# A Nanobody Against Glycine Cleavage System H Protein

This site on glycine cleavage system H protein posed a mixed chemical problem. Its strands carried glutamates beside aromatic and aliphatic side chains, with a helix nearby. Covering nonpolar surface generally pays, but stripping water from a carboxylate is costly unless a polar partner takes its place.

Target sequence: MTKSAEELTFLDNIHYYKEHTWAMVEGNQLKIGITDFAQDNLGNIIFVELPNAGESFDKGEEFGQAESAKTVSALYMPISGEIIDVNNQLEDAPQNVNEDPYGTGWMIIVKPNNISEVSELLTKEEYINLINQ

Starting nanobody: QVQLQESGGGLVQAGGSLRLSCAASGSISGINAMGWYRQAPGKQRELVAAIYSRGGTYYANSVKGRFTISRDNAANTVYLQMNSLKPEDTAVYYCNVIRLLGFLNKDSYWGQGTQVTVSS

Predicted complex (target, then binder):
Amino acid sequence: MTKSAEELTFLDNIHYYKEHTWAMVEGNQLKIGITDFAQDNLGNIIFVELPNAGESFDKGEEFGQAESAKTVSALYMPISGEIIDVNNQLEDAPQNVNEDPYGTGWMIIVKPNNISEVSELLTKEEYINLINQ
Amino acid sequence: QVQLQESGGGLVQAGGSLRLSCAASGSISGINAMGWYRQAPGKQRELVAAIYSRGGTYYANSVKGRFTISRDNAANTVYLQMNSLKPEDTAVYYCNVIRLLGFLNKDSYWGQGTQVTVSS
Repeated sequence: MTKSAEELTFLDNIHYYKEHTWAMVEGNQLKIGITDFAQDNLGNIIFVELPNAGESFDKGEEFGQAESAKTVSALYMPISGEIIDVNNQLEDAPQNVNEDPYGTGWMIIVKPNNISEVSELLTKEEYINLINQ
Repeated sequence: QVQLQESGGGLVQAGGSLRLSCAASGSISGINAMGWYRQAPGKQRELVAAIYSRGGTYYANSVKGRFTISRDNAANTVYLQMNSLKPEDTAVYYCNVIRLLGFLNKDSYWGQGTQVTVSS
């Protein structure tokens, strides 16, 4: 059974995307993963396919896929940019996405094409309102 | 619409090999995953192997080291090379093709299945 919004974790001071990725600003780069809402709805993650460093993507473009015991879903770029690093530990420990979606479950590090795109992303409150619709 | 043409099943002795093929045609742009499921009598259908759009692969623990999934992008065909077959591998094998449409939203296409029977 999926959790209600009150049972899920949302962080202040990070940014959310309507396709359920989060973005955390770290210096001139962004750390990206999927939200607690997304991992809860997907269920137990058994595989994550991520891009290679050096690839570039537009905002809203699919950068990868996550396979769970229940289904498979695309992973969407919250911002346009170049992939700087990927979380290779998800090859051996994909359940980190479920257990710690904002920490060890991170997926990619991105150098944004234009950091001002971050202002287009959702606050915690806006994201919670989106998922409660 | 995606059309799937499966082939390669049959009867084989334990320890033998088979190669399954599944050719995809029709509206095949944007395919995110191709793979093989199997279903033995009285059991749930289970994912055996998958290959994803970036070339990543997944294998069920029961087949790791014995089965290899591969894809010929020019022919839009996915293969399952099955080595060191065991009687426990006996099942109907189904090709599956997935196009992702959004969060928790997908098109899923299935072949008709091909029987694999491994005799002791």

All structures and outcomes here reflect a prediction model's view of the interface, not laboratory measurement. Numbering runs sequentially along each chain rather than by an antibody scheme, and residues are the nanobody's unless assigned to the target.

Initially, CDR1 and CDR2 lay against the target's strands around E49 and Q65, while CDR3 reached its helix at A38, N41 and L42. Each variant was made from the best design so far, the incumbent.

## 1. N32G

The N32G variant was predicted to be a better binder than the starting design. In CDR1, N32 had hydrogen-bonded to target E62 and made a backbone hydrogen bond to target Q65. Glycine kept only the latter, while Y52 gained packing against target E67. A more flexible loop may have let neighbouring residues settle. N32G was carried forward.

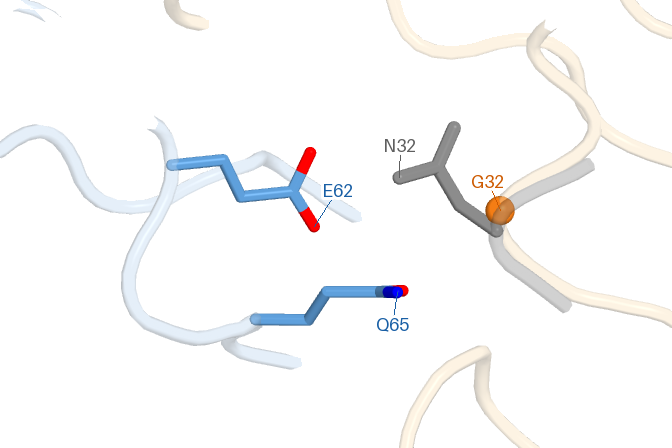
N32G beside target E62 and Q65, with the old side chain in gray, the new in orange and target residues in blue. Dashes in these pictures mark polar contacts in a single prediction; a bond that most other predictions lack is treated as absent in the text.

## 2. R54Y and G55F

With R54Y and G55F, predicted binding came out far weaker than for the incumbent. Both CDR2 positions kept their backbone hydrogen bonds to target E49. Tyrosine added a hydrogen bond to the backbone of target E62, but gave up arginine's salt bridge to target E55 and its packing on target P51. F103 also left target N41. Either the lost charge or the bulk replacing glycine could have been responsible.

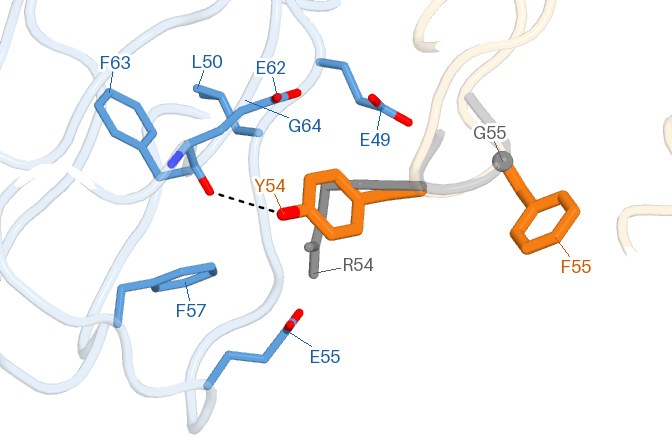
R54Y and G55F among target residues including E49, E55 and E62.

## 3. Y52T

For Y52T, the prediction was that binding went sharply down. Y52 in CDR2 had lain across target F47, E49, Q65 and E67, hydrogen-bonding to the last. With threonine, the complex could not be modelled reliably. A short, branched side chain probably could not span the surface that the ring had covered.

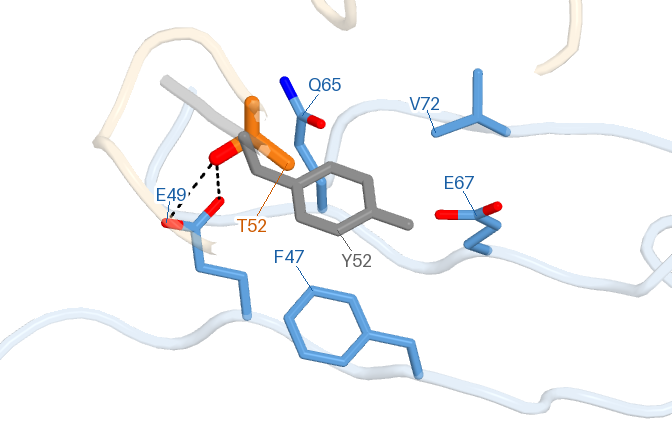
Y52T with target F47, E49, Q65, E67 and V72.

## 4. F103V

The computed effect of F103V on binding, judged against the incumbent, was a large reduction. F103 in CDR3 had nestled against target H20, A38, N41 and L42. Valine lost the helix, meeting target E19, H20 and Y76 and forming a backbone hydrogen bond to target S73. Despite new contacts elsewhere, backbone hydrogen bonds from G102 to target Y76 and from L104 to target S73 disappeared, suggesting that the ring had helped position the loop.

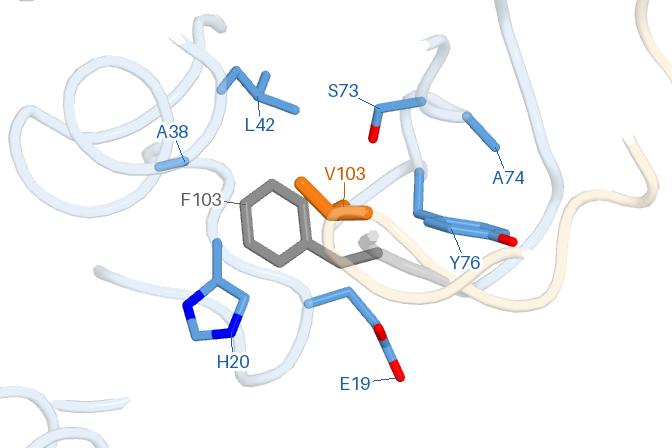
F103V among target residues including H20, A38, L42 and Y76.

## 5. L101P and G102D

Against the incumbent, L101P and G102D were predicted to leave the nanobody a much poorer binder. CDR3 position 101 only grazed target Y76, before and after. Aspartate at 102 lost glycine's backbone hydrogen bond to that tyrosine and put a negative charge near target E19. L104 also lost its hold on target N41, L42 and S73. Charge repulsion was a plausible cause, but could not be separated from proline's restriction of the backbone.

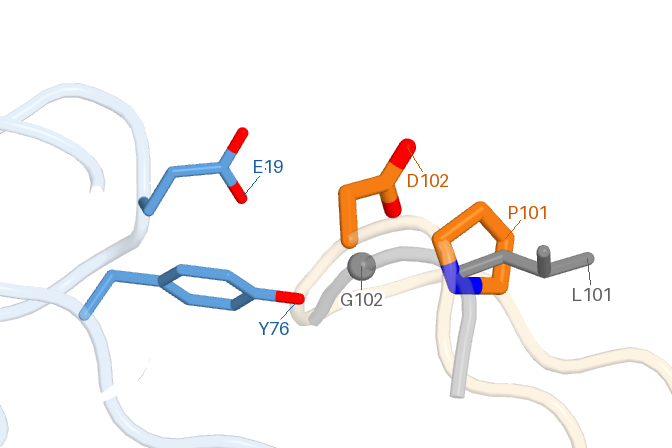
L101P and G102D beside target E19 and Y76.

## 6. S53K

The S53K variant was modelled as about as good a binder as the incumbent. Serine in CDR2 had hydrogen-bonded to target Q65, whereas lysine merely brushed target E49, E62 and Q65 without forming a salt bridge. Either the hydrogen bond mattered little or general attraction to the glutamates offset its loss. The mutation was not kept.

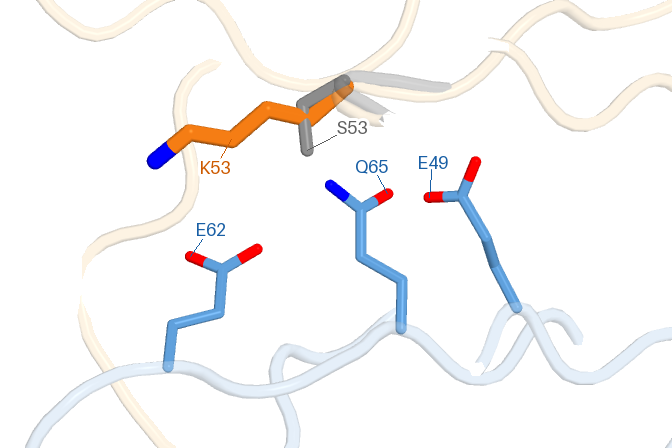
S53K with target E49, E62 and Q65.

## 7. K106A

With K106A, computed binding came out weaker than for the incumbent. The CDR3 lysine had hydrogen-bonded to target T71, while alanine made only glancing contact with target V72. Framework L47 also parted from target E67, G102 from target Y76, and F103 from target N41. The lysine may have tethered this end of the loop, and it stayed.

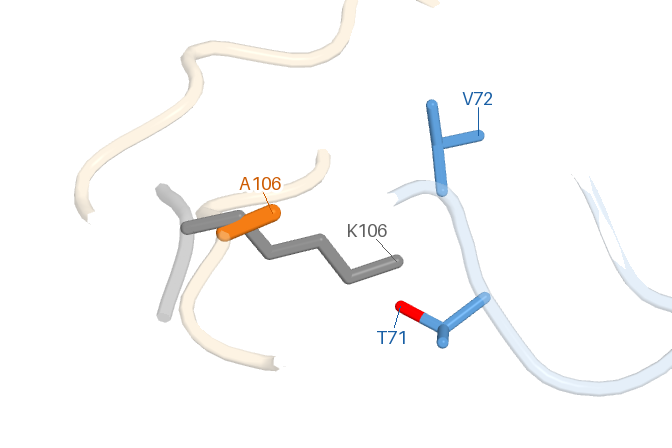
K106A beside target T71 and V72.

## 8. F103Y

The prediction for F103Y was that binding went down. Tyrosine preserved the packing on target H20 and A38 and added a hydrogen bond to the latter's backbone, but lost target N41 and L42. Accommodating the hydroxyl apparently cost more in fit or desolvation than the new bond returned.

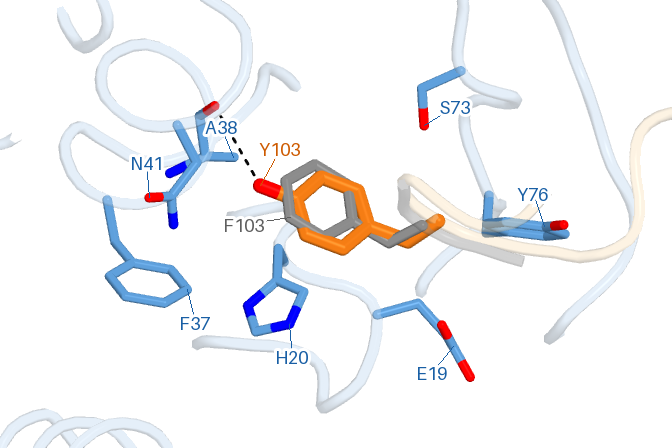
F103Y among target residues including H20, F37, A38 and N41.

## 9. Y52R and F103V

The predicted effect of Y52R with F103V was a large reduction in binding. The variant removed both the CDR2 ring on the target's strands and the CDR3 ring on its helix, and no dependable bound arrangement emerged. F103V had already been damaging alone, so arginine's own effect remained unknown.

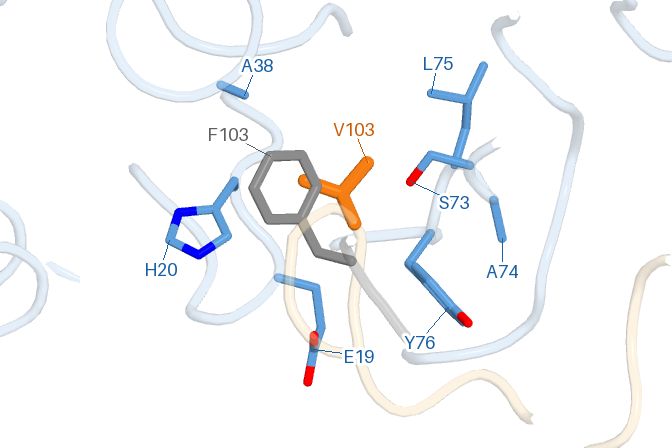
The F103V mutation of this pair, with target residues including H20, A38 and Y76.

## 10. A33R

Against the incumbent, A33R was predicted to make the nanobody a better binder. Alanine in CDR1 had scarcely reached target Q65. Arginine extended to target E67 and formed a salt bridge, with no loss elsewhere. The gain probably came from giving an underused position the length and charge to pair with a carboxylate. The incumbent now carried N32G and A33R.

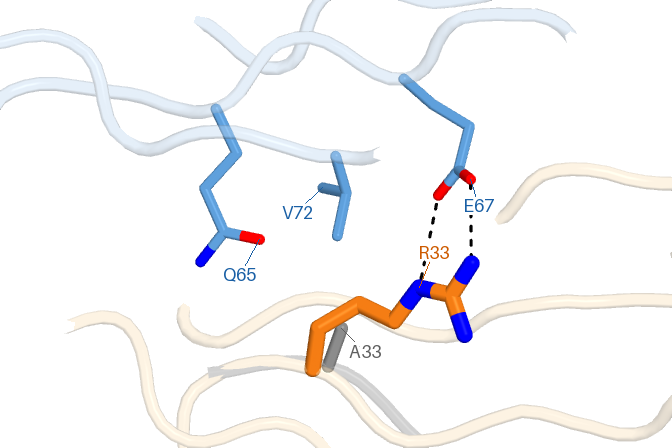
A33R with target Q65, E67 and V72.

## 11. R54T

The R54T variant was predicted to be a far worse binder than the incumbent. Threonine hydrogen-bonded to target E49, but lost the salt bridge to target E55 and the packing on target E49 and P51. The disturbance spread through CDR2: Y52 lost packing on target E67, S53 its hydrogen bond to target Q65, and G55 its backbone bond to target E49. Arginine thus seemed to supply both charge pairing and support for the loop.

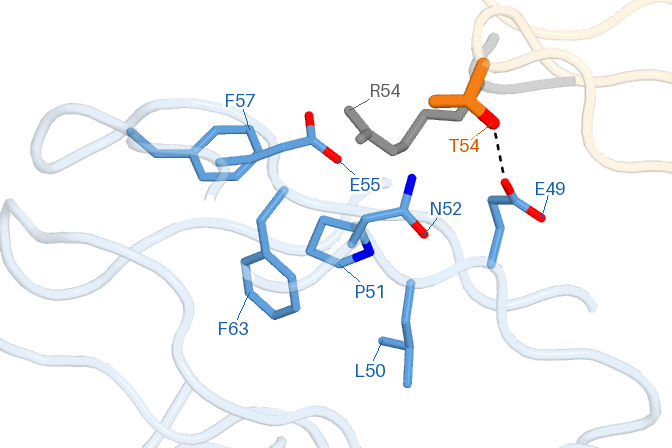
R54T among target residues including E49, P51, E55 and F57.

## 12. F103V

With F103V, now made alongside R33, modelled binding came out far weaker than for the incumbent. Valine again traded the helix, here target A38 and L42, for packing on target E19 and Y76. The backbone hydrogen bond from position 103 to target E19 vanished, as did those made by G102 and L104. The salt bridge in CDR1 evidently could not compensate.

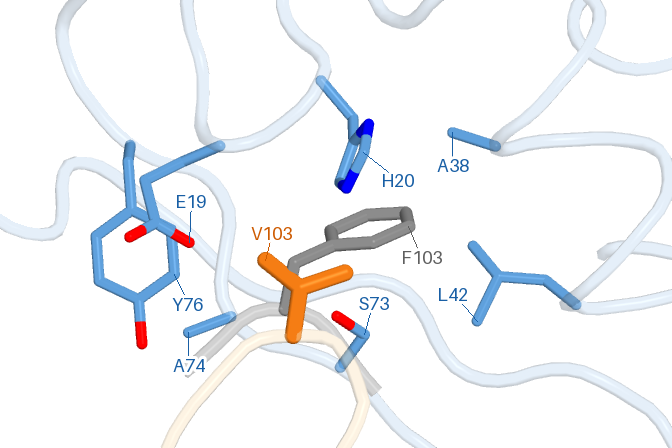
F103V with target residues including E19, H20, A38, L42 and Y76.

## 13. Y52L and L100G

For Y52L with L100G, predicted binding fell steeply. L100 in CDR3 had covered target Q65, V72, S73 and A74, adjoining the patch under Y52. The variant could not be placed with confidence, so its contacts offered no explanation. Shrinking both side chains probably removed too much packing, though their shares were unresolved.

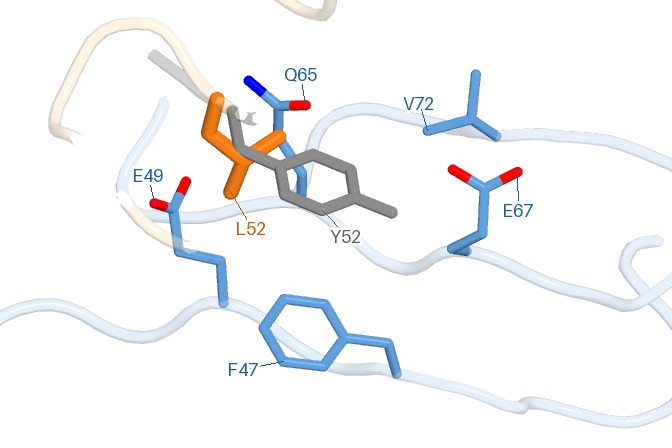
Y52L laid onto the incumbent's pose, with target F47, E49, Q65, E67 and V72.

## 14. Y52L and F103W

Judged against the incumbent, the computed effect of Y52L with F103W was a large loss of binding. Leucine still rested on target F47, E49 and Q65, but neither packed against nor hydrogen-bonded to target E67. Tryptophan kept target H20, A38 and L42 and added S73, yet the backbone hydrogen bonds to target E19 and, from G102, to target Y76 were gone. The missing phenol, the bulkier indole or both could have been at fault.

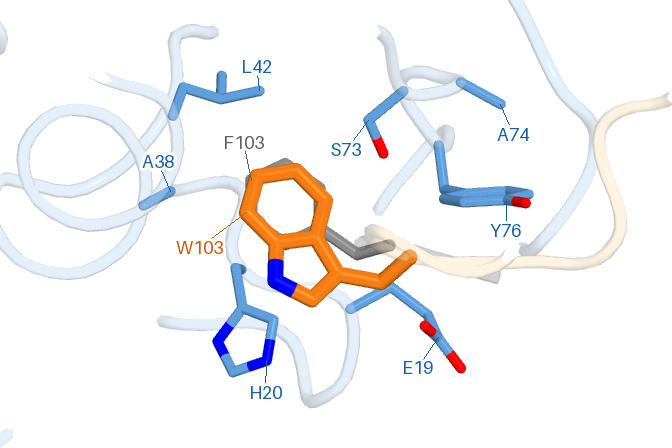
The F103W mutation of this pair, with target residues including H20, A38, L42 and S73.

## 15. G32N and S53G

Together, G32N and S53G were predicted to make the nanobody a better binder than the incumbent. The restored asparagine regained its hydrogen bond to target E62, while glycine at 53 gave up serine's bond to target Q65. R33 gained packing on target V72 as I98 lost it, and L104 left target L42.

Since removing N32 had helped earlier, its value may have depended on its neighbours, now R33 and G53. Alternatively, S53G may have outweighed a cost of the reversal. Both mutations were carried forward.

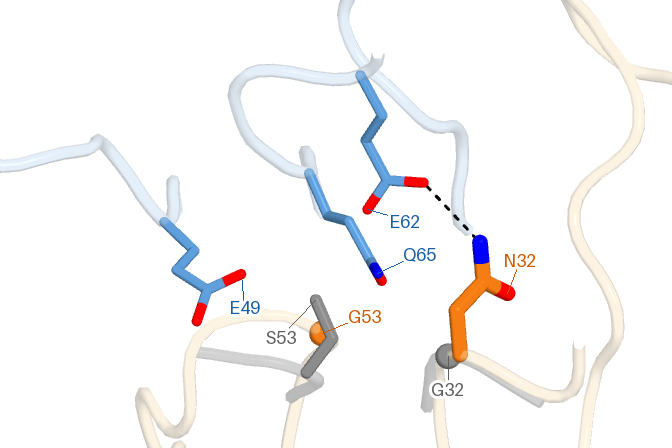
G32N and S53G beside target E49, E62 and Q65.

## 16. Y52N

The Y52N variant was modelled as a far worse binder than the incumbent. Asparagine hydrogen-bonded to target E49 and touched target Q65, but lost target F47 and E67. R54 gained a salt bridge to target E49, while both R54 and G55 lost their backbone hydrogen bonds to it. New polar contacts apparently could not replace the broad ring and the loop geometry it supported.

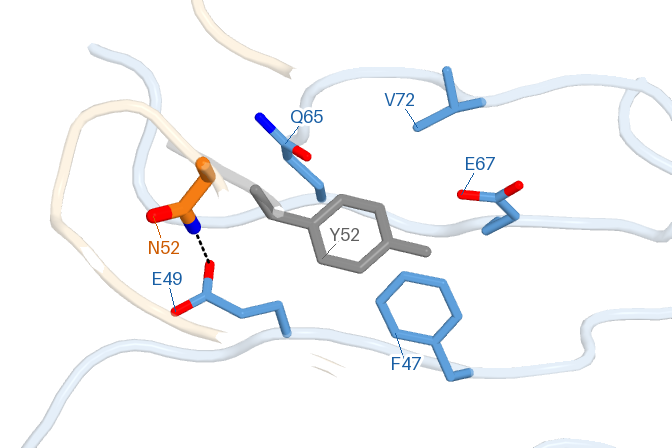
Y52N with target F47, E49, Q65, E67 and V72.

## The final design

Variant 15 was the best overall. With position 32 restored, it differed from the start only by A33R and S53G. Its predicted binding was far better than the starting design's, and its interface was modelled with confidence.

Final nanobody: QVQLQESGGGLVQAGGSLRLSCAASGSISGINRMGWYRQAPGKQRELVAAIYGRGGTYYANSVKGRFTISRDNAANTVYLQMNSLKPEDTAVYYCNVIRLLGFLNKDSYWGQGTQVTVSS

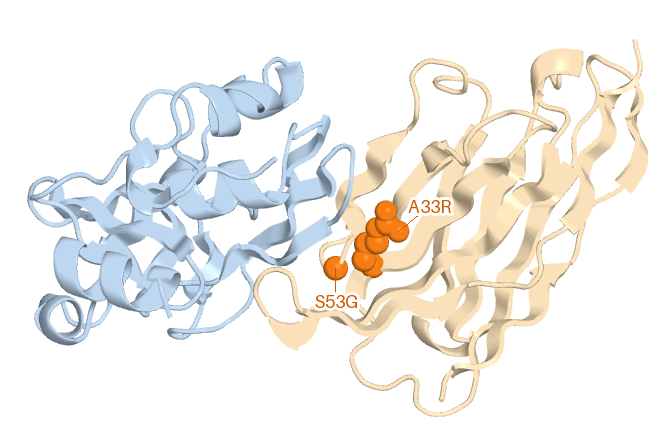
The final complex, with the target in pale blue, the nanobody in pale orange and the side chains that differ from the start as orange spheres.

## What the target wanted

The predictions favoured two aromatic anchors: tyrosine at 52, lying across the target's strands and hydrogen-bonding to its E67, and phenylalanine at 103, against the target's H20 and helix. Smaller polar residues at 52, and valine or even tyrosine at 103, were disfavoured. Y58 and L100 supplied further packing, though neither was tested alone.

Around these anchors, the predictions favoured long basic side chains with definite partners: R33 with target E67, R54 with target E55, and K106 with target T71. An unpaired lysine at 53 brought no net gain. The best design had glycine there, together with asparagine at 32.

Glycines at 55, 56 and 102 made backbone hydrogen bonds to target E49 or Y76. On the less certain evidence of paired mutations, the predictions argued against bulk at 55, proline at 101 and an acidic residue at 102, close to target E19.